User: Here is the target, a response regulator from Aliarcobacter, or possibly one domain of it: MHFSKQNVLIVEDDIETLEIMTEVFEPIFFKVYQAKDGYEAIENFQKNKIDVILCDINIPKLNGLDVVNNIRKANNDVVIIMVSAYSDSETLLKALNSVIQGYIVKPITSNKVKNILEKIDYHQNKDHPNQKIKLNDFITLDLLNSSS

And here is the starting design, a 68-residue minibinder: NREQIELVLQILRDFMPDASEEFARKAESGELSPEEREKEKQELRKIMREVREKMRELRRELEELERQ

Computed backbone of the complex, before any changes:
Amino acid sequence: MHFSKQNVLIVEDDIETLEIMTEVFEPIFFKVYQAKDGYEAIENFQKNKIDVILCDINIPKLNGLDVVNNIRKANNDVVIIMVSAYSDSETLLKALNSVIQGYIVKPITSNKVKNILEKIDYHQNKDHPNQKIKLNDFITLDLLNSSS
Amino acid sequence: NREQIELVLQILRDFMPDASEEFARKAESGELSPEEREKEKQELRKIMREVREKMRELRRELEELERQ
């Protein structure tokens, strides 16, 4: 219900996978935007109102973590869910240093995305402020990783 | 911040079964040669070890925050 008024950007370099994901998410979201690389992802985000980003980490030109960091310089509100194969263990731990709201092991399904979005909605509604996950909160993640 | 630590813990809790399930599916499907299967199994074990260590660190941080 909440998602039917929200726009999603899907970032995936495999065109067949991108088309399948679009078919899966079109009935769930108001509008589905597509990007096949990191520069397209940033361009589409700038040109359109995007509420949710489903971003593969391993994409050409500008990888998914770089996309996240670029977007977060100017926008703290968009929900970002990273998508990766489980064999990218170093990428998972690096992604935890970024300001993201979810991480999905491929294959992506509507249920995995809905579960993440419902948990985000629950936390925002349970607590008074609707913006519990903000950019200035990820400083704690850097300290927990001891990577600084 | 407690909310950020809880979010990361939830991501890691969801990751572990999803990764195990996907490996099992690939192993049963015949997608992987025996050599590829063993290699991915060892990488999965390494990932799980690292994830468990991270979760233990985060749980300690939550306990520290609760005492404050």

Where do they meet?

Expert: The binder's two helices lie against a target surface made of a helix carrying S89, L92 and L96, a strand from G102 to V105, a helix carrying K112 to K119, and adjoining loops. All structures and binding outcomes here are computed rather than measured. Each mutant changes the binder and is compared with the reference, the best design so far.

User: What does E3Y/E40G/E61Y do?

Expert: It is predicted to be strongly deleterious, with no reliable pose. In the reference, binder E3 sits near the like-charged target D127, E40 in helix 2 hydrogen-bonds to target Y86, and E61 has no steady partner. Losing that bond and putting glycine in a helix may outweigh any relief of repulsion.

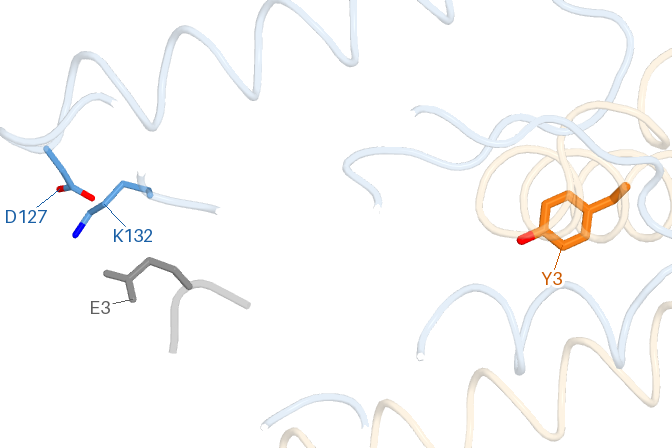
E3Y laid onto the reference pose near target D127 and K132, with the old side chain gray, the new one orange and target residues blue. Each close-up shows one of several predicted models, with close polar atoms joined by dashes; a bond that most other predictions lack is treated as absent in the text.

User: And L7N?

Expert: It is predicted to be neutral. Binder L7, in helix 1, rests against target Q101, whereas asparagine hydrogen-bonds to the backbone of target I100 in an adjusted pose. The trade appears even, so the starting design remains the reference.

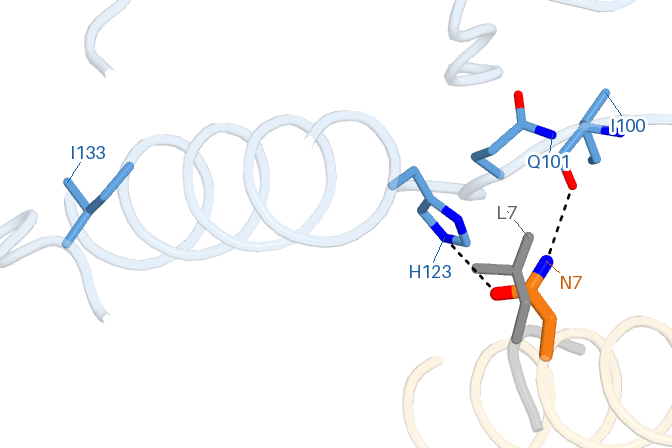
L7N with target I100, Q101, H123 and I133.

User: What about E3K/F15T/D18S?

Expert: This is computed to be highly unfavorable, and the binder finds no dependable placement. Binder F15 normally nestles among target Y86, L92, Y103 and V105, while D18 touches V105. Threonine probably cannot fill the ring's hydrophobic space, although the charge reversal at position 3 and the serine are not tested separately.

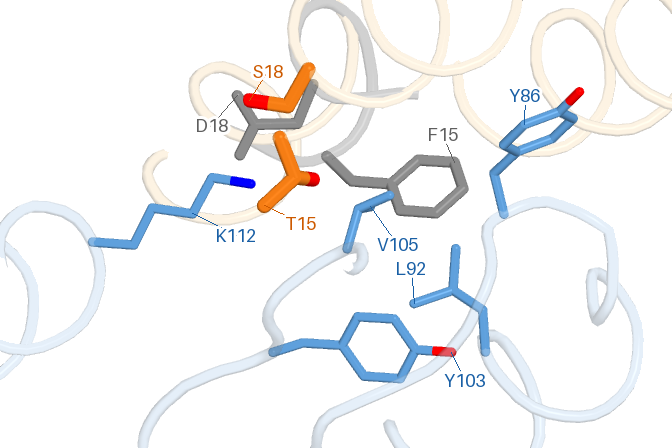
F15T/D18S laid onto the reference pose by target Y86, L92, Y103, V105 and K112.

User: How does Q4F/D14E/E22L fare?

Expert: It is predicted to weaken binding greatly, leaving the pose uncertain. In the reference, binder Q4 has no steady contact, D14 forms a salt bridge with target K119, and E22 lies against target Y86 and P107. Which change does the damage is unclear.

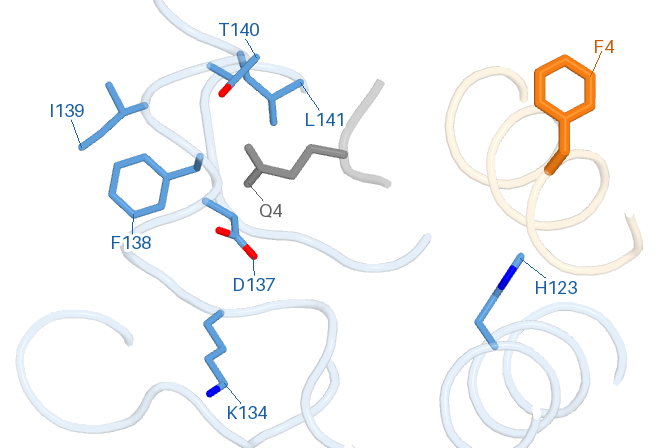
Q4F laid onto the reference pose near target H123, K134 and D137 to L141.

User: What happens with L12K?

Expert: It is predicted to be severely deleterious, with no credible complex. Binder L12 leans on target L96, so lysine presumably puts a charge on a hydrophobic surface with nothing to compensate it.

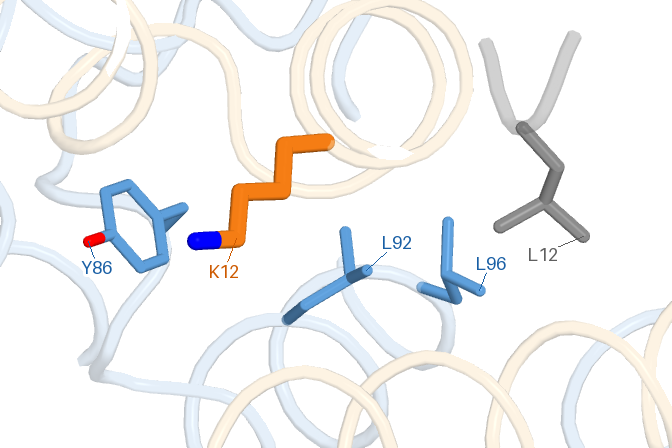
L12K laid onto the reference pose beside target Y86, L92 and L96.

User: And Q10W/D18Q/R59H?

Expert: This is predicted to strengthen binding and becomes the reference. Binder Q10 touches only target K119, but tryptophan's broad ring also covers N115 and I116. Q18 keeps the contact with target V105, reaches K112 and hydrogen-bonds to the backbone of Y103 and V105, as suits an amide beside a strand. H59 only grazes target L144.

The binder repositions: its I11 gains target Q101, its D14 loses the salt bridge, and its F23 leaves target Y86. Positions 10 and 18 are the likeliest contributors, but neither is isolated.

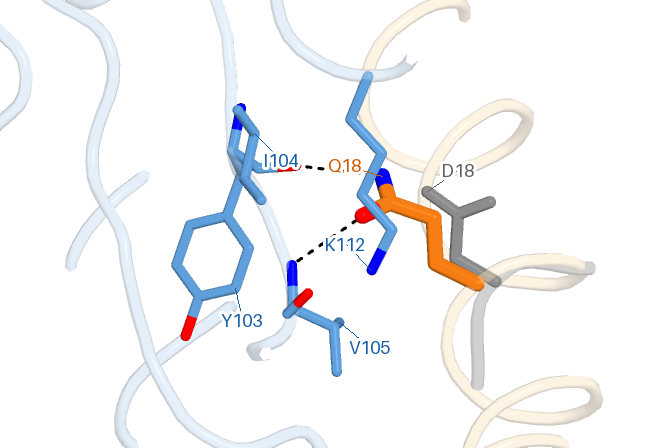
D18Q by target Y103, I104, V105 and K112, with the old binder laid onto the new pose.

User: What does R2A/V51I/R52K do?

Expert: It is computed to be unfavorable. Binder position 2 stays without a partner, I51 makes firmer contact with target L92 than valine does, and K52 drops a faint contact with target L143. Binder F23 regains target Y86, while Q18 loses target K112. That loss may matter, but the contacts give no clear explanation.

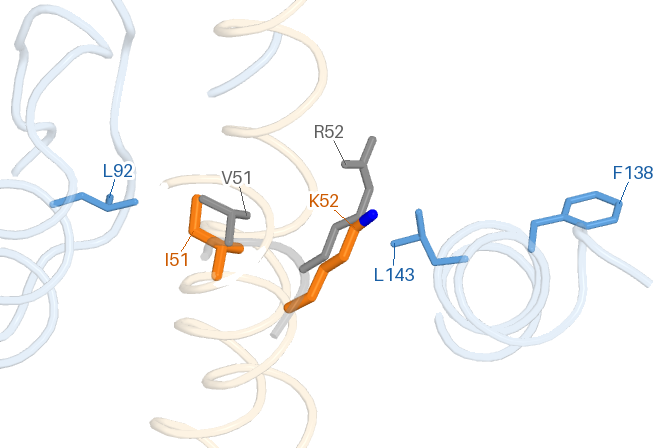
V51I/R52K with target L92, F138 and L143.

User: How about V8W/I11T?

Expert: The pair is predicted to be deleterious. Binder W8 still meets target L96, as valine does. I11 spans target L96, I100, Q101 and G102, whereas threonine reaches just G102 and Y103 in an altered pose. A smaller, polar side chain probably covers this patch poorly, though the bulky tryptophan could contribute.

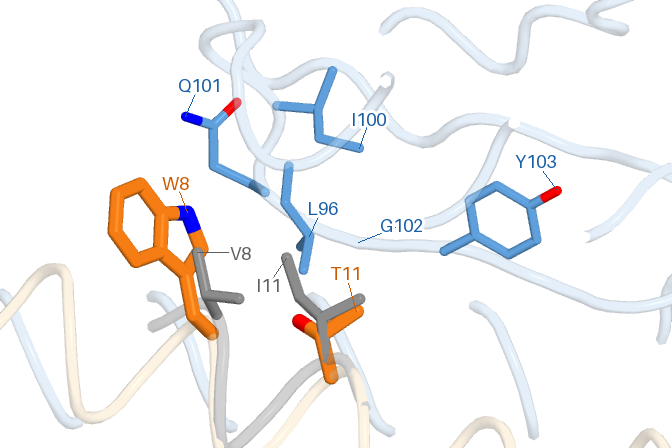
V8W/I11T with target L96 and I100 to Y103.

User: And I47K?

Expert: It is predicted to weaken binding. Binder I47, in helix 2, lies against target Y86, S87 and S89. Lysine keeps only S89, adding a hydrogen bond to its backbone, but the binder moves and its E50 loses a hydrogen bond to that serine. The long side chain may disturb its neighbor's hold.

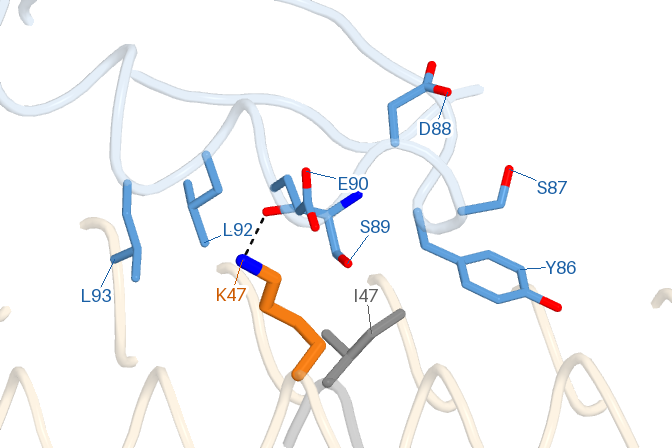
I47K with target Y86 to E90, L92 and L93.

User: What about R13V/F15M/Q18W?

Expert: This is computed to be very unfavorable, with no trustworthy pose. It removes binder R13, which touches target I139, the F15 ring that sits among target L92, Y103 and V105, and the Q18 amide. Methionine is hydrophobic but not flat, and tryptophan cannot reproduce the amide's backbone bonding, so either could be responsible.

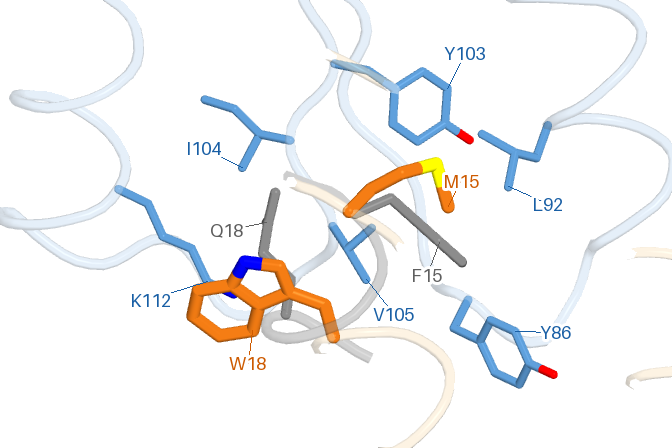
F15M/Q18W with target Y86, L92, Y103 to V105 and K112.

User: What does R13M do?

Expert: It is predicted to be neutral, and is not kept. The pose moves and methionine has no steady partner, so the arginine's contact with target I139 seems dispensable. That points toward positions 15 and 18 in the previous mutant.

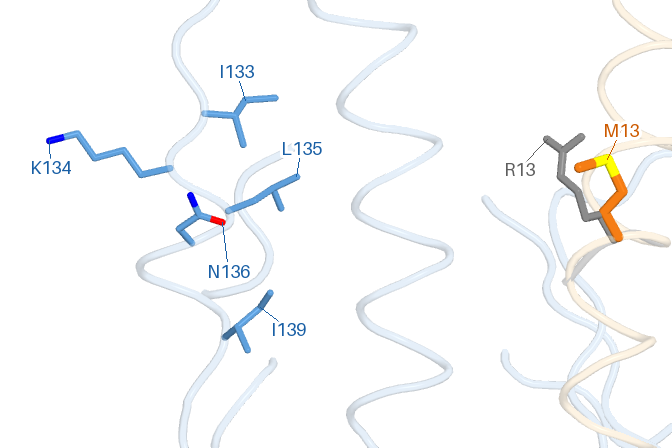
R13M near target I133 to N136 and I139.

User: And I47N/E50D?

Expert: This is predicted to be beneficial and becomes the reference. In a shifted pose, binder N47 trades contacts with target Y86 and S87 for D88, and hydrogen-bonds to both the backbone and side chain of S89. D50 keeps glutamate's hydrogen bond to target S89 and also nestles against it. Short polar side chains seem to suit this polar spot, letting both positions engage the serine.

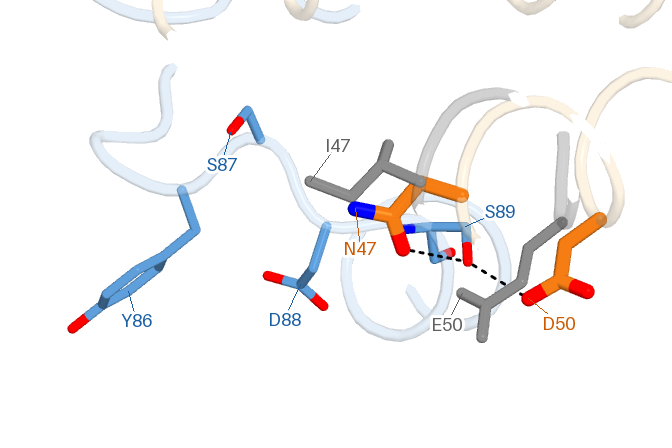
I47N/E50D with target Y86, S87, D88 and S89.

User: How does E6A/V8A/I11R fare?

Expert: It is predicted to be strongly deleterious, and no pose is reliable. Binder E6 has no steady contact to lose, but V8 and I11 both cover target L96. Shrinking one and charging the other plausibly breaks up this hydrophobic cluster.

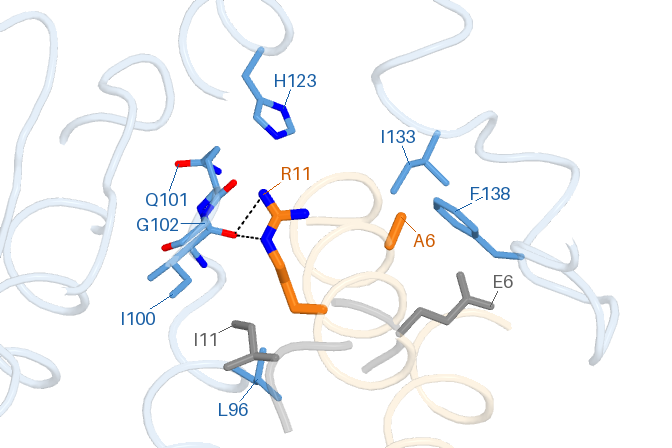
E6A/I11R with target L96, I100 to G102, H123, I133 and F138.

User: What about E6L/L7N/N47I?

Expert: It is computed to be unfavorable. Binder L6 gains target I139, and N7 exchanges target Q101 for hydrogen bonds to H123 and the I100 backbone. As the pose moves, binder W10 swaps target I116 for Y122, and D14 recovers its salt bridge. I47 still touches target D88 and S89, but cannot make asparagine's hydrogen bonds, a likely though unisolated cost.

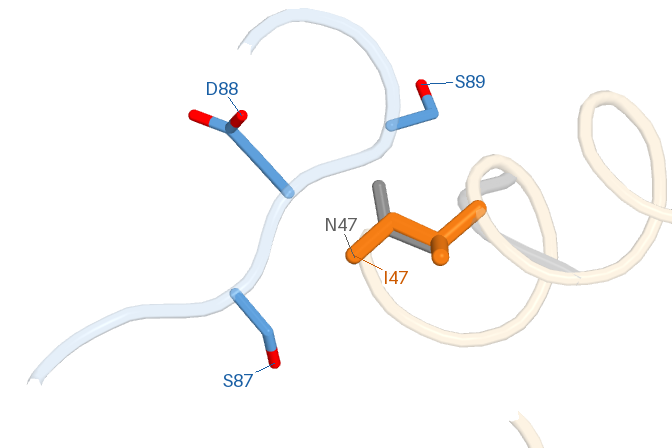
N47I by target S87, D88 and S89, with the old binder laid onto the new pose.

User: And E6V?

Expert: The predicted effect is neutral, so E6 stays. With the binder repositioned, its V6 and L62 touch target L135, and its D14 pairs with target K119. These added contacts bring no clear gain.

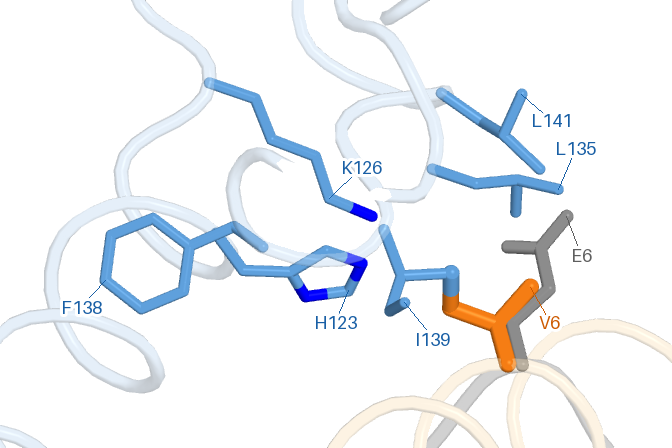
E6V near target H123, K126, L135, F138, I139 and L141.

User: What happens with V8L/I11Y/D50N?

Expert: It is predicted to weaken binding sharply, with no convincing placement. Binder positions 8 and 11 both grow beside target L96, and position 50 loses its charge beside target S89. Tyrosine may be too large for the space against target G102, but the other changes could share the blame.

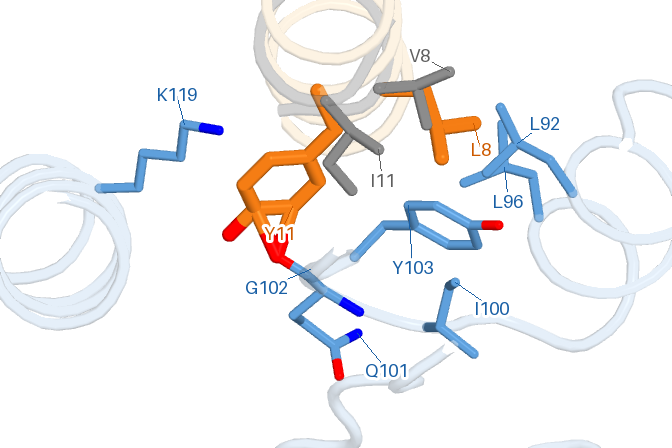
V8L/I11Y with target L92, L96, I100 to Y103 and K119.

User: How about V8I?

Expert: It is predicted to be neutral, and valine stays. Isoleucine only brushes target L96 despite being larger, so this position appears to tolerate a similar side chain without profiting from it.

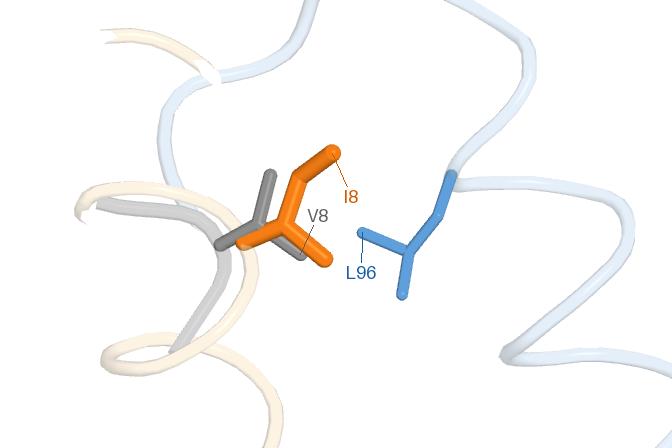
V8I beside target L96.

User: What does L7N do on the current reference?

Expert: Here it is predicted to strengthen binding, and it is kept. Binder N7 again gives up leucine's contact with target Q101 and hydrogen-bonds to the I100 backbone, but now also to target K119. That bond is absent from both earlier mutants carrying N7, where binder D14 starts out or ends up paired with the lysine. The benefit may therefore depend on a pose that leaves K119 available.

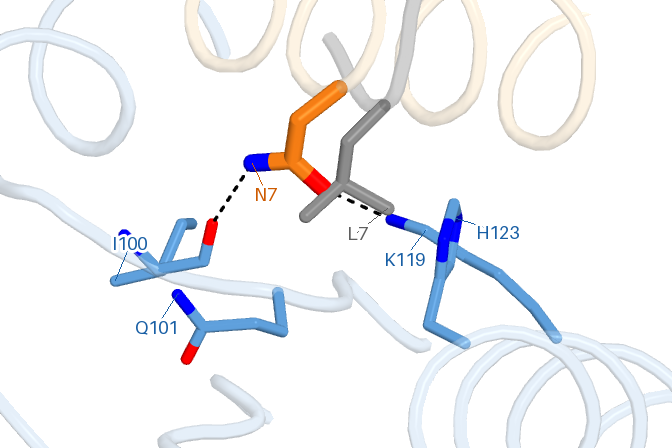
L7N with target I100, Q101, K119 and H123.

User: Which design is best overall?

Expert: The one carrying L7N/Q10W/D18Q/I47N/E50D/R59H, which has a confidently modelled interface and is predicted to bind far better than the start: NREQIENVLWILRDFMPQASEEFARKAESGELSPEEREKEKQELRKNMRDVREKMRELHRELEELERQ

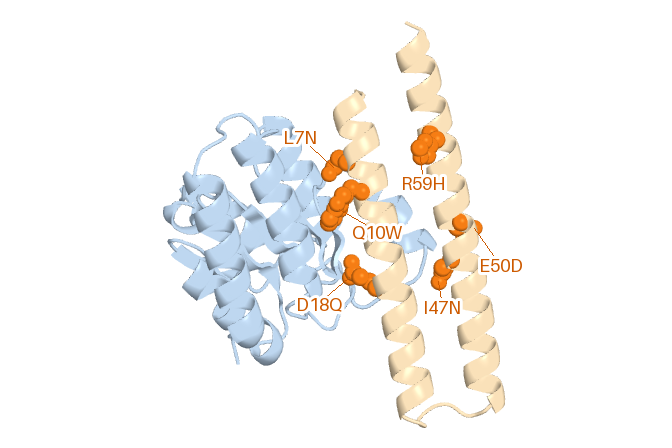
The final complex, with the target pale blue, the binder pale orange and side chains that differ from the start as orange spheres.

User: So what does this target want from a binder?

Expert: The predictions favor a hydrophobic center on helix 1. Binder V8, I11 and L12 cover target L96, while the F15 ring sits among target L92, Y103 and V105. Beside them, the large aromatic W10 lies across target N115, I116 and K119.

Around that center, they favor polar side chains that reach the target's backbone: N7 to target I100, with a further bond to K119, and Q18 to target Y103 and V105. On helix 2, the short N47 and D50 hold target S89. Binder D14 also hydrogen-bonds to target N115, and K54 rests against target L93.

They argue against lysine at binder position 12 or 47 and, less directly because those changes come in groups, against replacing I11 or F15. Hydrophobic substitutions at peripheral positions 6 and 13 offer no predicted gain.